# Reading a minibinder's interface with an integrase

An arginine reaches out from a helix of the target, an integrase from Pseudomonadota, offering a positive charge on a long, flexible stem. Beside it lie strands and loops that mix lysines, hydrophobic side chains and exposed backbone. The binder facing this site has 68 residues and two helices.

Target sequence: MPENLLTDPKVRSAKPTDRDWKLSDGGGLFLLVKHTGGKLWRWKYRLQGKENLFAIGGFPQVSLAEARAVREKARALVKQGIHPAHERQQVKQRNLEALKERKRARKARSPR

Starting binder: GESESESEDDEHTRLEFEFILEEYLNLIKAFLRSPSALSPEERERQARRIIRDAIEDAREYLRWVENQ

Structure prediction before any mutation:
């Protein structure tokens, strides 16, 4: 199926209407243009026979190129049977634990 | 309640629901930080609109997952 159908000008120029609408990049990635004005990257995928949705983030903070990179990483996870939202949470938890360890190590080296 | 089964689908659905809400919060933060010609009342109304949209979008997501 074709992918990478969008361009930066198309994404930037997408305007809200009286209803939500979608602008597809292919490969399950689309920009949800909210009637309230937000532009949100979503990725539709299948895992174990069920359709699922993965929220990537909002444009312009997440660029088209970044949304595509997230799709590729998420696709690899889905091939392994892993939901992208679960992996994202695991990474977040590991980073938080690592930060707590650095804070403890810093306190032990510099007792105040 | 207690009869709810915990499954892989329930866990990732809850995490996705939470992320959707966080994205709308980021939209509200960006809106509030930007320069605006809107009156304070108009700004509050727009922020409330975004919040309502977030809640409805997240509820629709959960119903969509349930109807799979």
């Amino acid at each position: 199926m074709p992918e990478n159908l969008l361009t930066d000008p198309k994404v930037r120029s997408a305007k809200p209407t009286d209803r939500d609408w979608k602008l597809s990049d292919g490969g399950g990635l689309f920009l949800l243009v909210k009637h309230t004005g937000g532009k949100l990257w979503r990725w539709k995928y299948r895992l174990q026979g069920k359709e699922n949705l993965f929220a990537i983030g909002g444009f312009p903070q997440v660029s088209l190129a970044e949304a595509r990179a997230v799709r590729e990483k998420a696709r690899a996870l889905v091939k392994q049977g892993i939901h992208p939202a679960h992996e994202r949470q695991q990474v977040k938890q590991r980073n938080l634990e690592a930060l707590k360890e650095r804070k403890r190590a810093r306190k032990a080296r510099s007792p105040r | 309640g207690e009869s709810e089964s915990e499954s892989e689908d329930d866990e990732h659905t809850r995490l996705e629901f939470e992320f959707i809400l966080e994205e709308y919060l980021n939209l509200i933060k960006a809106f509030l930080r930007s320069p605006s010609a809107l009156s304070p009342e108009e700004r509050e109304r727009q922020a409330r609109r975004i919040i309502r949209d977030a809640i409805e979008d997240a509820r629709e997501y959960l119903r969509w997952v349930e109807n799979q």

Nothing here is measured in a laboratory: the structures are computed, and so is every verdict on binding. Each design is made from the working design, the best so far, and compared with it. Replacements are discarded unless the text says they carry forward, and they always refer to the binder.

## Design 1: L15S and E16I

Problem: What happens when neighbors in helix 1 become serine and isoleucine?

Solution: Predicted affinity decreases. Binder L15 lies against target A85, H86 and Q89, whereas serine reaches only A85. Isoleucine at 16 touches target F54 and A85, but gives up glutamate's hydrogen bond to the A55 backbone and its salt bridge with R88. Either replacement could be responsible.

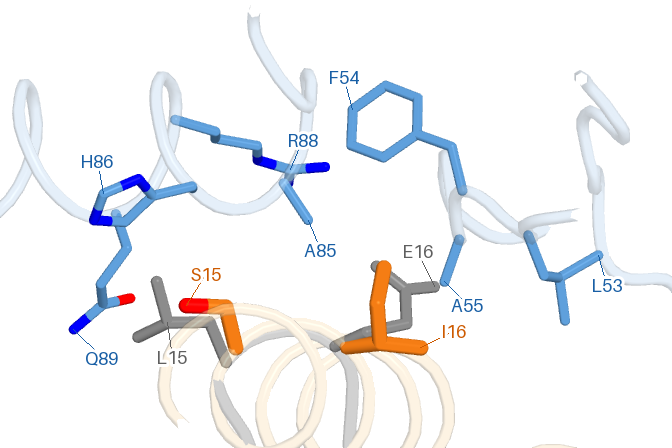
L15S and E16I near target A55, A85, H86 and R88, with old side chains gray, new ones orange and target residues blue. Only one of the repeated predictions is pictured each time, with dashes for its possible hydrogen bonds; the discussion ignores those that don't recur across predictions.

## Design 2: E11A and D53S

Problem: How does the binder fare with an acid in each helix replaced by a small, neutral residue?

Solution: This brings a predicted loss. Binder E11 only grazes target H86, and alanine has no lasting contact. Binder D53 forms a salt bridge with target K34 and a hydrogen bond to T36, while serine just hydrogen-bonds to K34. Position 53 seems the likelier cause, though it is not isolated here.

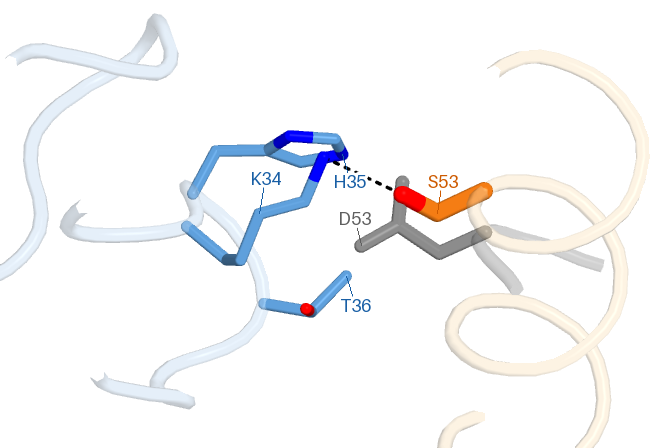
D53S beside target K34, H35 and T36.

## Design 3: Y61V

Problem: What follows from putting valine in place of a helix 2 tyrosine?

Solution: The result is a decrease in predicted affinity. The binder's tyrosine rests on target L53, and valine makes no stable contact. Valine is hydrophobic too, but probably too short to span the gap.

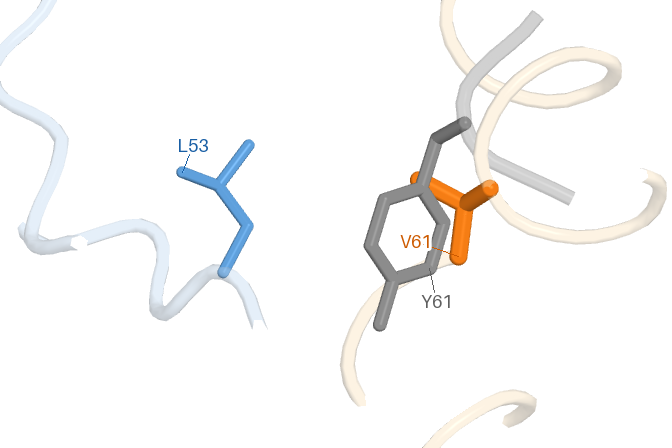
Y61V with target L53.

## Design 4: E23F

Problem: How does an aromatic ring compare with glutamate at this helix 1 position?

Solution: The predicted loss is large. Binder E23 lies against target G57 and hydrogen-bonds to the backbone of G58. With phenylalanine, the complex cannot be modelled reliably, so its contacts are unknown. A bulky ring that cannot make that bond plausibly suits exposed backbone poorly.

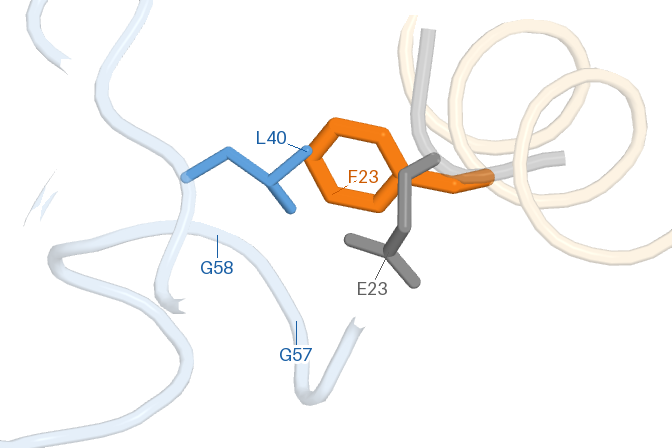
E23F near target L40, G57 and G58.

## Design 5: D53E

Problem: What does lengthening this helix 2 acid by one carbon do?

Solution: Predicted affinity goes down. Like aspartate, glutamate pairs with target K34, hydrogen-bonds to T36 and sits near the negative D20. It even adds packing against K34 and H35, so the contacts do not explain the loss.

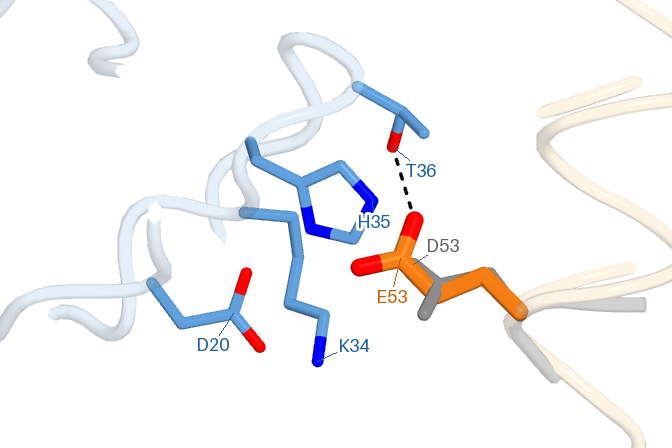
D53E among target D20, K34, H35 and T36.

## Design 6: E16D

Problem: And what does shortening an acid in helix 1 do?

Solution: A predicted loss follows. Binder E16 runs along target L53, F54 and A55, bonding to the A55 backbone and pairing with R88. The aspartate version has no trustworthy placement on the target. Since the charge is unchanged, reach probably matters.

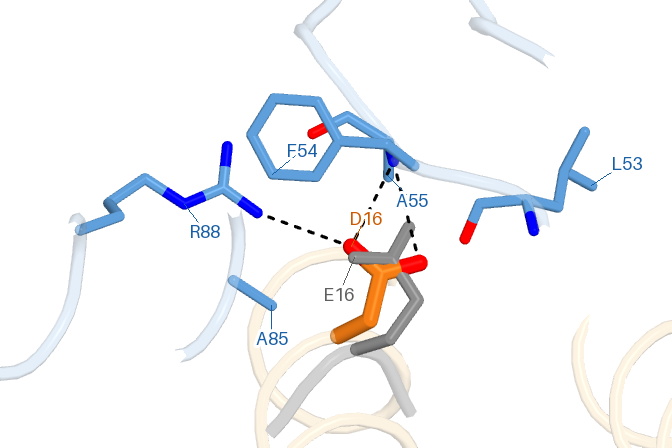
E16D near target L53, F54, A55 and R88.

## Design 7: E8N

Problem: What is the effect of a neutral amide in place of an acid early in helix 1?

Solution: Predicted affinity is essentially unchanged, and the working design stays. Binder E8 only brushes target H83 and H86. The asparagine version gains a backbone hydrogen bond to H86, while binder E22 loses its salt bridge with target K92. Position 8 appears peripheral.

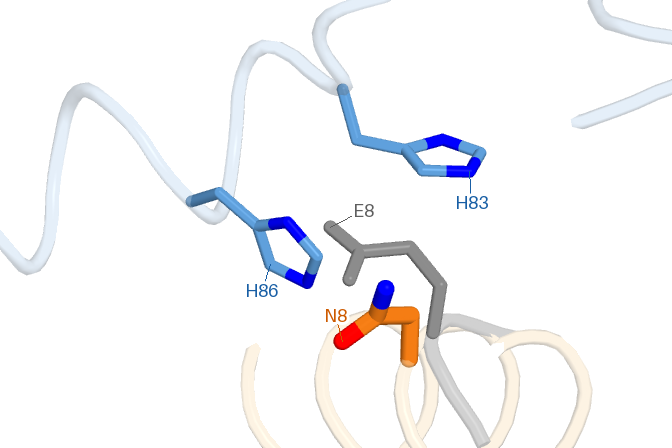
E8N beside target H83 and H86.

## Design 8: Q46V

Problem: How does valine compare with glutamine in helix 2?

Solution: Predicted affinity falls. Binder Q46 hydrogen-bonds to the backbone of target T36, which valine's short, nonpolar side chain cannot do. Binder R49 now leans on T36, apparently without making up the difference.

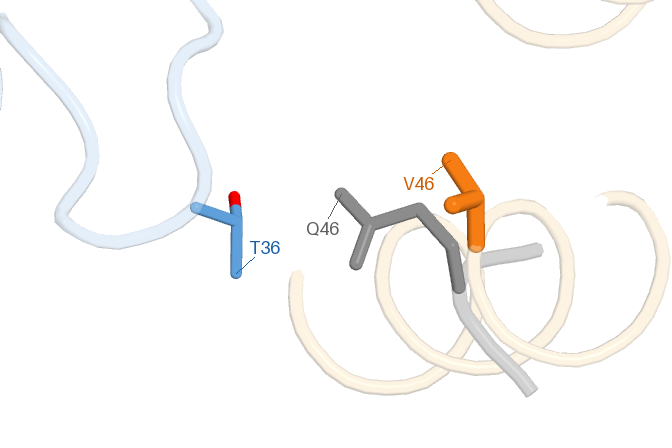
Q46V with target T36.

## Design 9: Q46E and D57R

Problem: What happens when helix 2 takes an acid at one position and swaps an acid for a base at another?

Solution: Together they give a predicted loss. Glutamate at 46 loses the bond to the target's T36 backbone, perhaps because it lacks glutamine's hydrogen-bond donor. At 57, a salt bridge with target K34 gives way to neighboring positive charges. Binder W64 and Q68 also lose contacts around target E51. Neither replacement can be blamed alone.

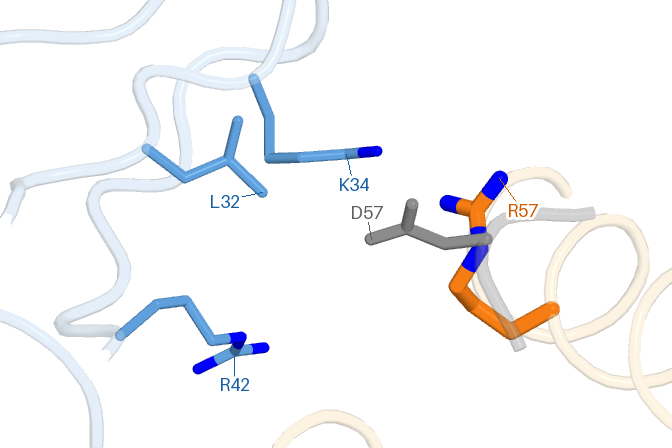
D57R near target L32, K34 and R42.

## Design 10: E16R

Problem: What does reversing the charge at position 16 do?

Solution: It lowers predicted affinity. No dependable model of the complex emerges, but chemistry suggests a reason. Arginine cannot accept a backbone hydrogen bond from target A55 as glutamate can, and it would bring positive charge toward R88.

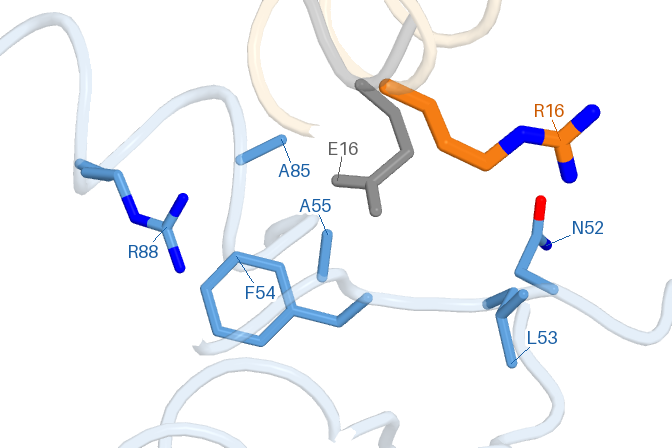
E16R near target L53, F54, A55 and R88.

## Design 11: E8L and E23D

Problem: How does helix 1 fare with one glutamate turned to leucine and another to aspartate?

Solution: Predicted affinity increases greatly, and both replacements carry forward into a new working design. Binder L8 has no lasting target contact. D23 stays against target G57, hydrogen-bonds to the backbone of G57 instead of G58, and forms a salt bridge with R88.

The neighbors rearrange as well. Target R88 gains binder E22 as a partner and loses E16, while binder F19 shifts from target A55 and I56 toward A85 and Q89. The shorter acid may allow a better seating of the helix, but the two replacements share the credit.

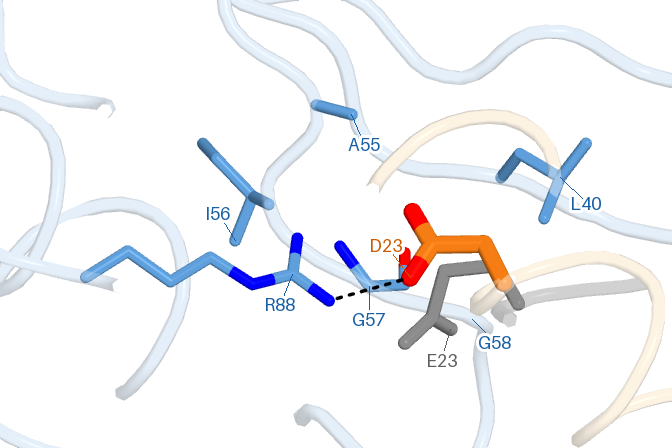
E23D near target G57, G58 and R88.

## Design 12: F19P and D23N

Problem: What comes of placing proline and asparagine a turn apart in helix 1?

Solution: A large predicted loss results, with no reliable structure to inspect. In the working design, binder F19 packs against target A85, R88, Q89 and K92. Proline removes that ring and tends to disrupt helices, while asparagine removes the charge that pairs D23 with target R88. Their effects cannot be separated.

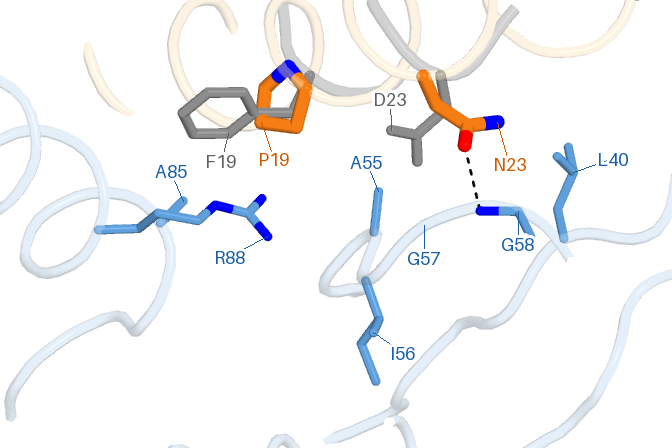
F19P and D23N near target G57, A85 and R88.

## Design 13: E4K and Y61L

Problem: What happens with lysine near the binder's start and leucine in helix 2?

Solution: Predicted affinity drops sharply. Binder E4 hardly meets target K50, and lysine makes no stable contact. Leucine at 61 loses tyrosine's packing on target L53, and binder E16 loses its own packing on L53 and A55. This echoes Y61V and suggests that the ring's reach matters, although E4K may contribute.

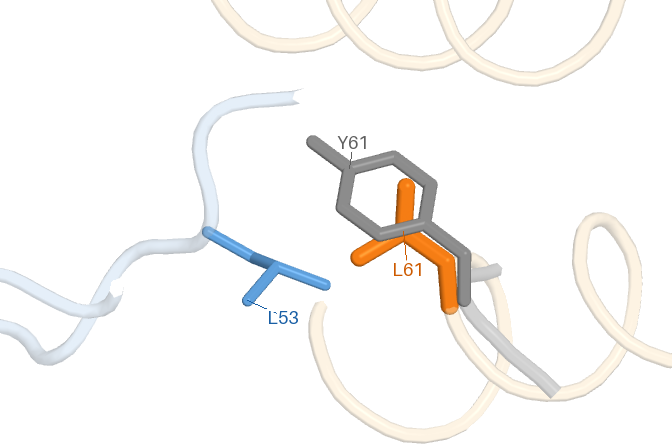
Y61L with target L53.

## Design 14: F19M

Problem: How does a flexible hydrophobic chain compare with the ring at position 19?

Solution: It produces a large predicted loss. Methionine keeps target A85 and R88 but trades Q89 and K92 for F54 and A55. The salt bridge between binder D23 and target R88 also disappears. A broad, rigid ring may hold the target's helix in a way that methionine cannot.

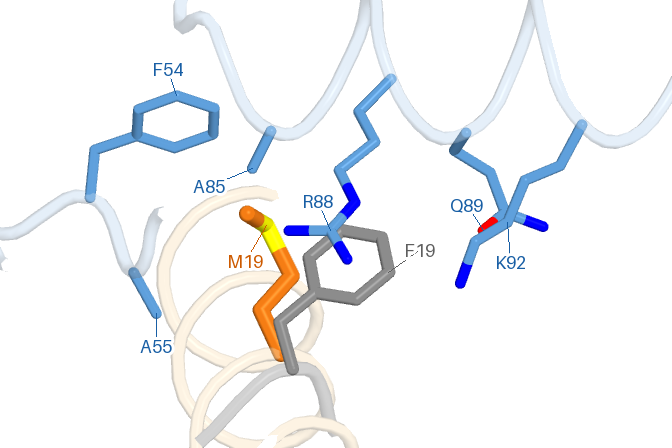
F19M among target F54, A55, A85, R88, Q89 and K92.

## Design 15: E22Q

Problem: What if a helix 1 glutamate keeps its shape but loses its charge?

Solution: Predicted affinity decreases steeply. Binder E22 forms salt bridges with target R88 and K92, whereas glutamine holds no steady contact. Binder E16 regains its pairing with R88, but D23 loses its bond to the target's G57 backbone. With side-chain size nearly constant, charge is the likely explanation.

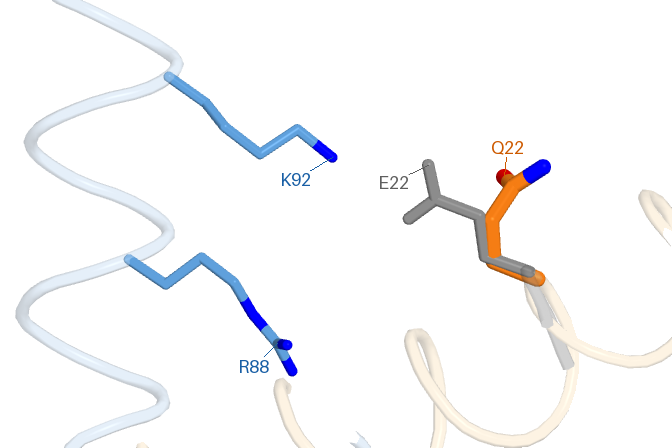
E22Q with target R88 and K92.

## Design 16: E16R

Problem: How does arginine at 16 fare in the current working design?

Solution: This time the predicted loss is large. Arginine keeps only the contact with target L53, giving up F54, A55 and the backbone hydrogen bond. Helix 2 also loses contacts through binder Q46, D57 and Y61. E16 has no salt bridge with target R88 in this working design, so its fit along the strand seems important in itself.

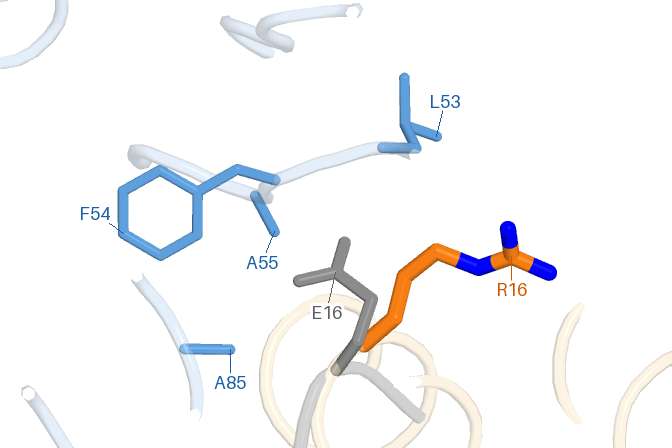
E16R beside target L53, F54 and A55.

## Design 17: H12Q

Problem: What does glutamine do in place of a helix 1 histidine?

Solution: The replacement brings a predicted loss. Glutamine preserves histidine's packing against target H83 and H86 and the backbone hydrogen bond to H86. It loses the hydrogen bonds to target N52 and H83, possibly leaving a polar group in the interface without a partner.

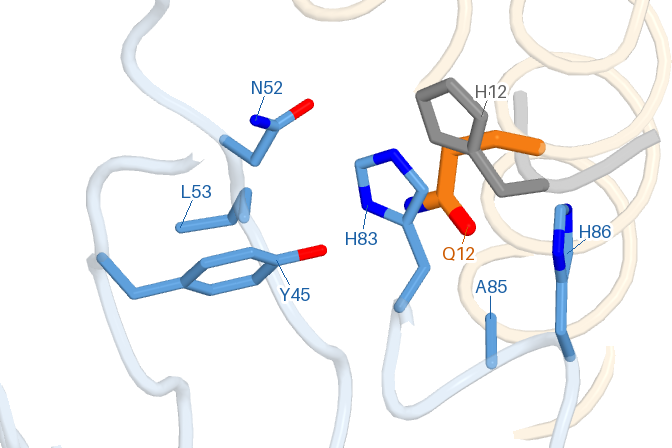
H12Q near target N52, H83 and H86.

## Design 18: H12A

Problem: And what does alanine do at the same position?

Solution: It gives a predicted gain and carries forward into the working design. Alanine keeps only the packing on target H83. Elsewhere, binder D9 gains a hydrogen bond to H83, and binder D53 forms a salt bridge with target K34, though it also nears D20.

Alanine lacks the same bonds as glutamine, so their absence alone cannot explain the earlier loss. Perhaps a small, helix-favoring residue lets its neighbors settle without stranding a polar group.

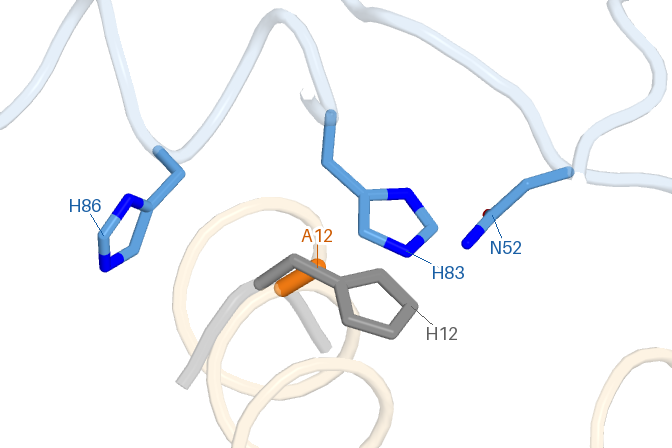
H12A near target N52, H83 and H86.

## Design 19: D57W

Problem: What happens when tryptophan replaces an aspartate in helix 2?

Solution: Predicted affinity falls a long way. Binder D57 forms salt bridges with target K34 and R42. The tryptophan complex is too uncertain to interpret, but a large neutral ring cannot supply that charge pairing and may crowd the site.

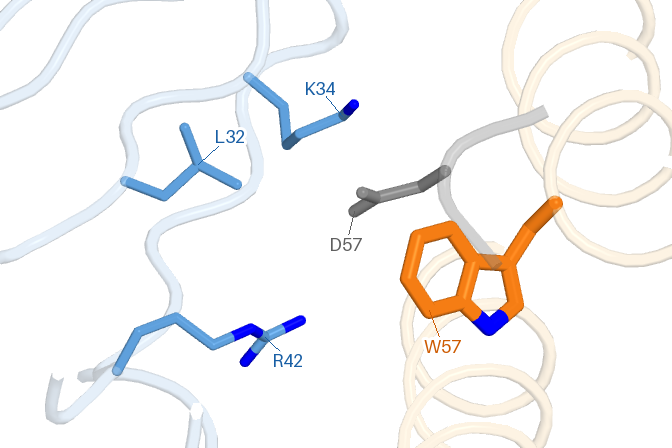
D57W near target L32, K34 and R42.

## The resulting binder

The best design overall is Design 18, carrying E8L, H12A and E23D. Its predicted affinity is far above that of the starting binder, and its interface is modelled with confidence.

Final binder: GESESESLDDEATRLEFEFILEDYLNLIKAFLRSPSALSPEERERQARRIIRDAIEDAREYLRWVENQ

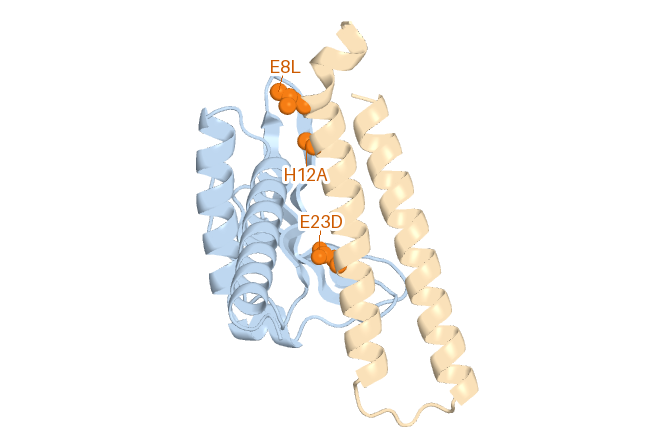
The whole final complex, with the target pale blue, the binder pale orange and side chains that differ from the start shown as orange spheres.

## What this target wants

The predictions favor acids facing the target's basic residues: binder E22 against R88 and K92, and binder D57 against K34 and R42. Length matters alongside charge. Binder position 16 prefers glutamate along target L53 to A55, while position 53 prefers aspartate beside target K34 and T36. Aspartate also appears to suit position 23, against target G57, although it arrives together with E8L and its salt bridge with R88 is absent from the final model.

Aromatic rings are favored at binder 19, against target A85 and R88, and at binder 61, against target L53. Glutamine suits position 46, where it bonds to the target's T36 backbone, and alanine does best among the residues tried at 12, beside target H83. Binder L15, Y24, L27 and W64 provide further packing, though none is tested alone.

The predictions discourage bulky rings at binder 23 and 57, positive charge at 16 and probably 57, a neutral residue at 22, and aliphatic stand-ins for the rings at 19 and 61. Extra contacts are no guarantee either: D53E adds packing with a predicted loss, while H12A gives some up with a predicted gain.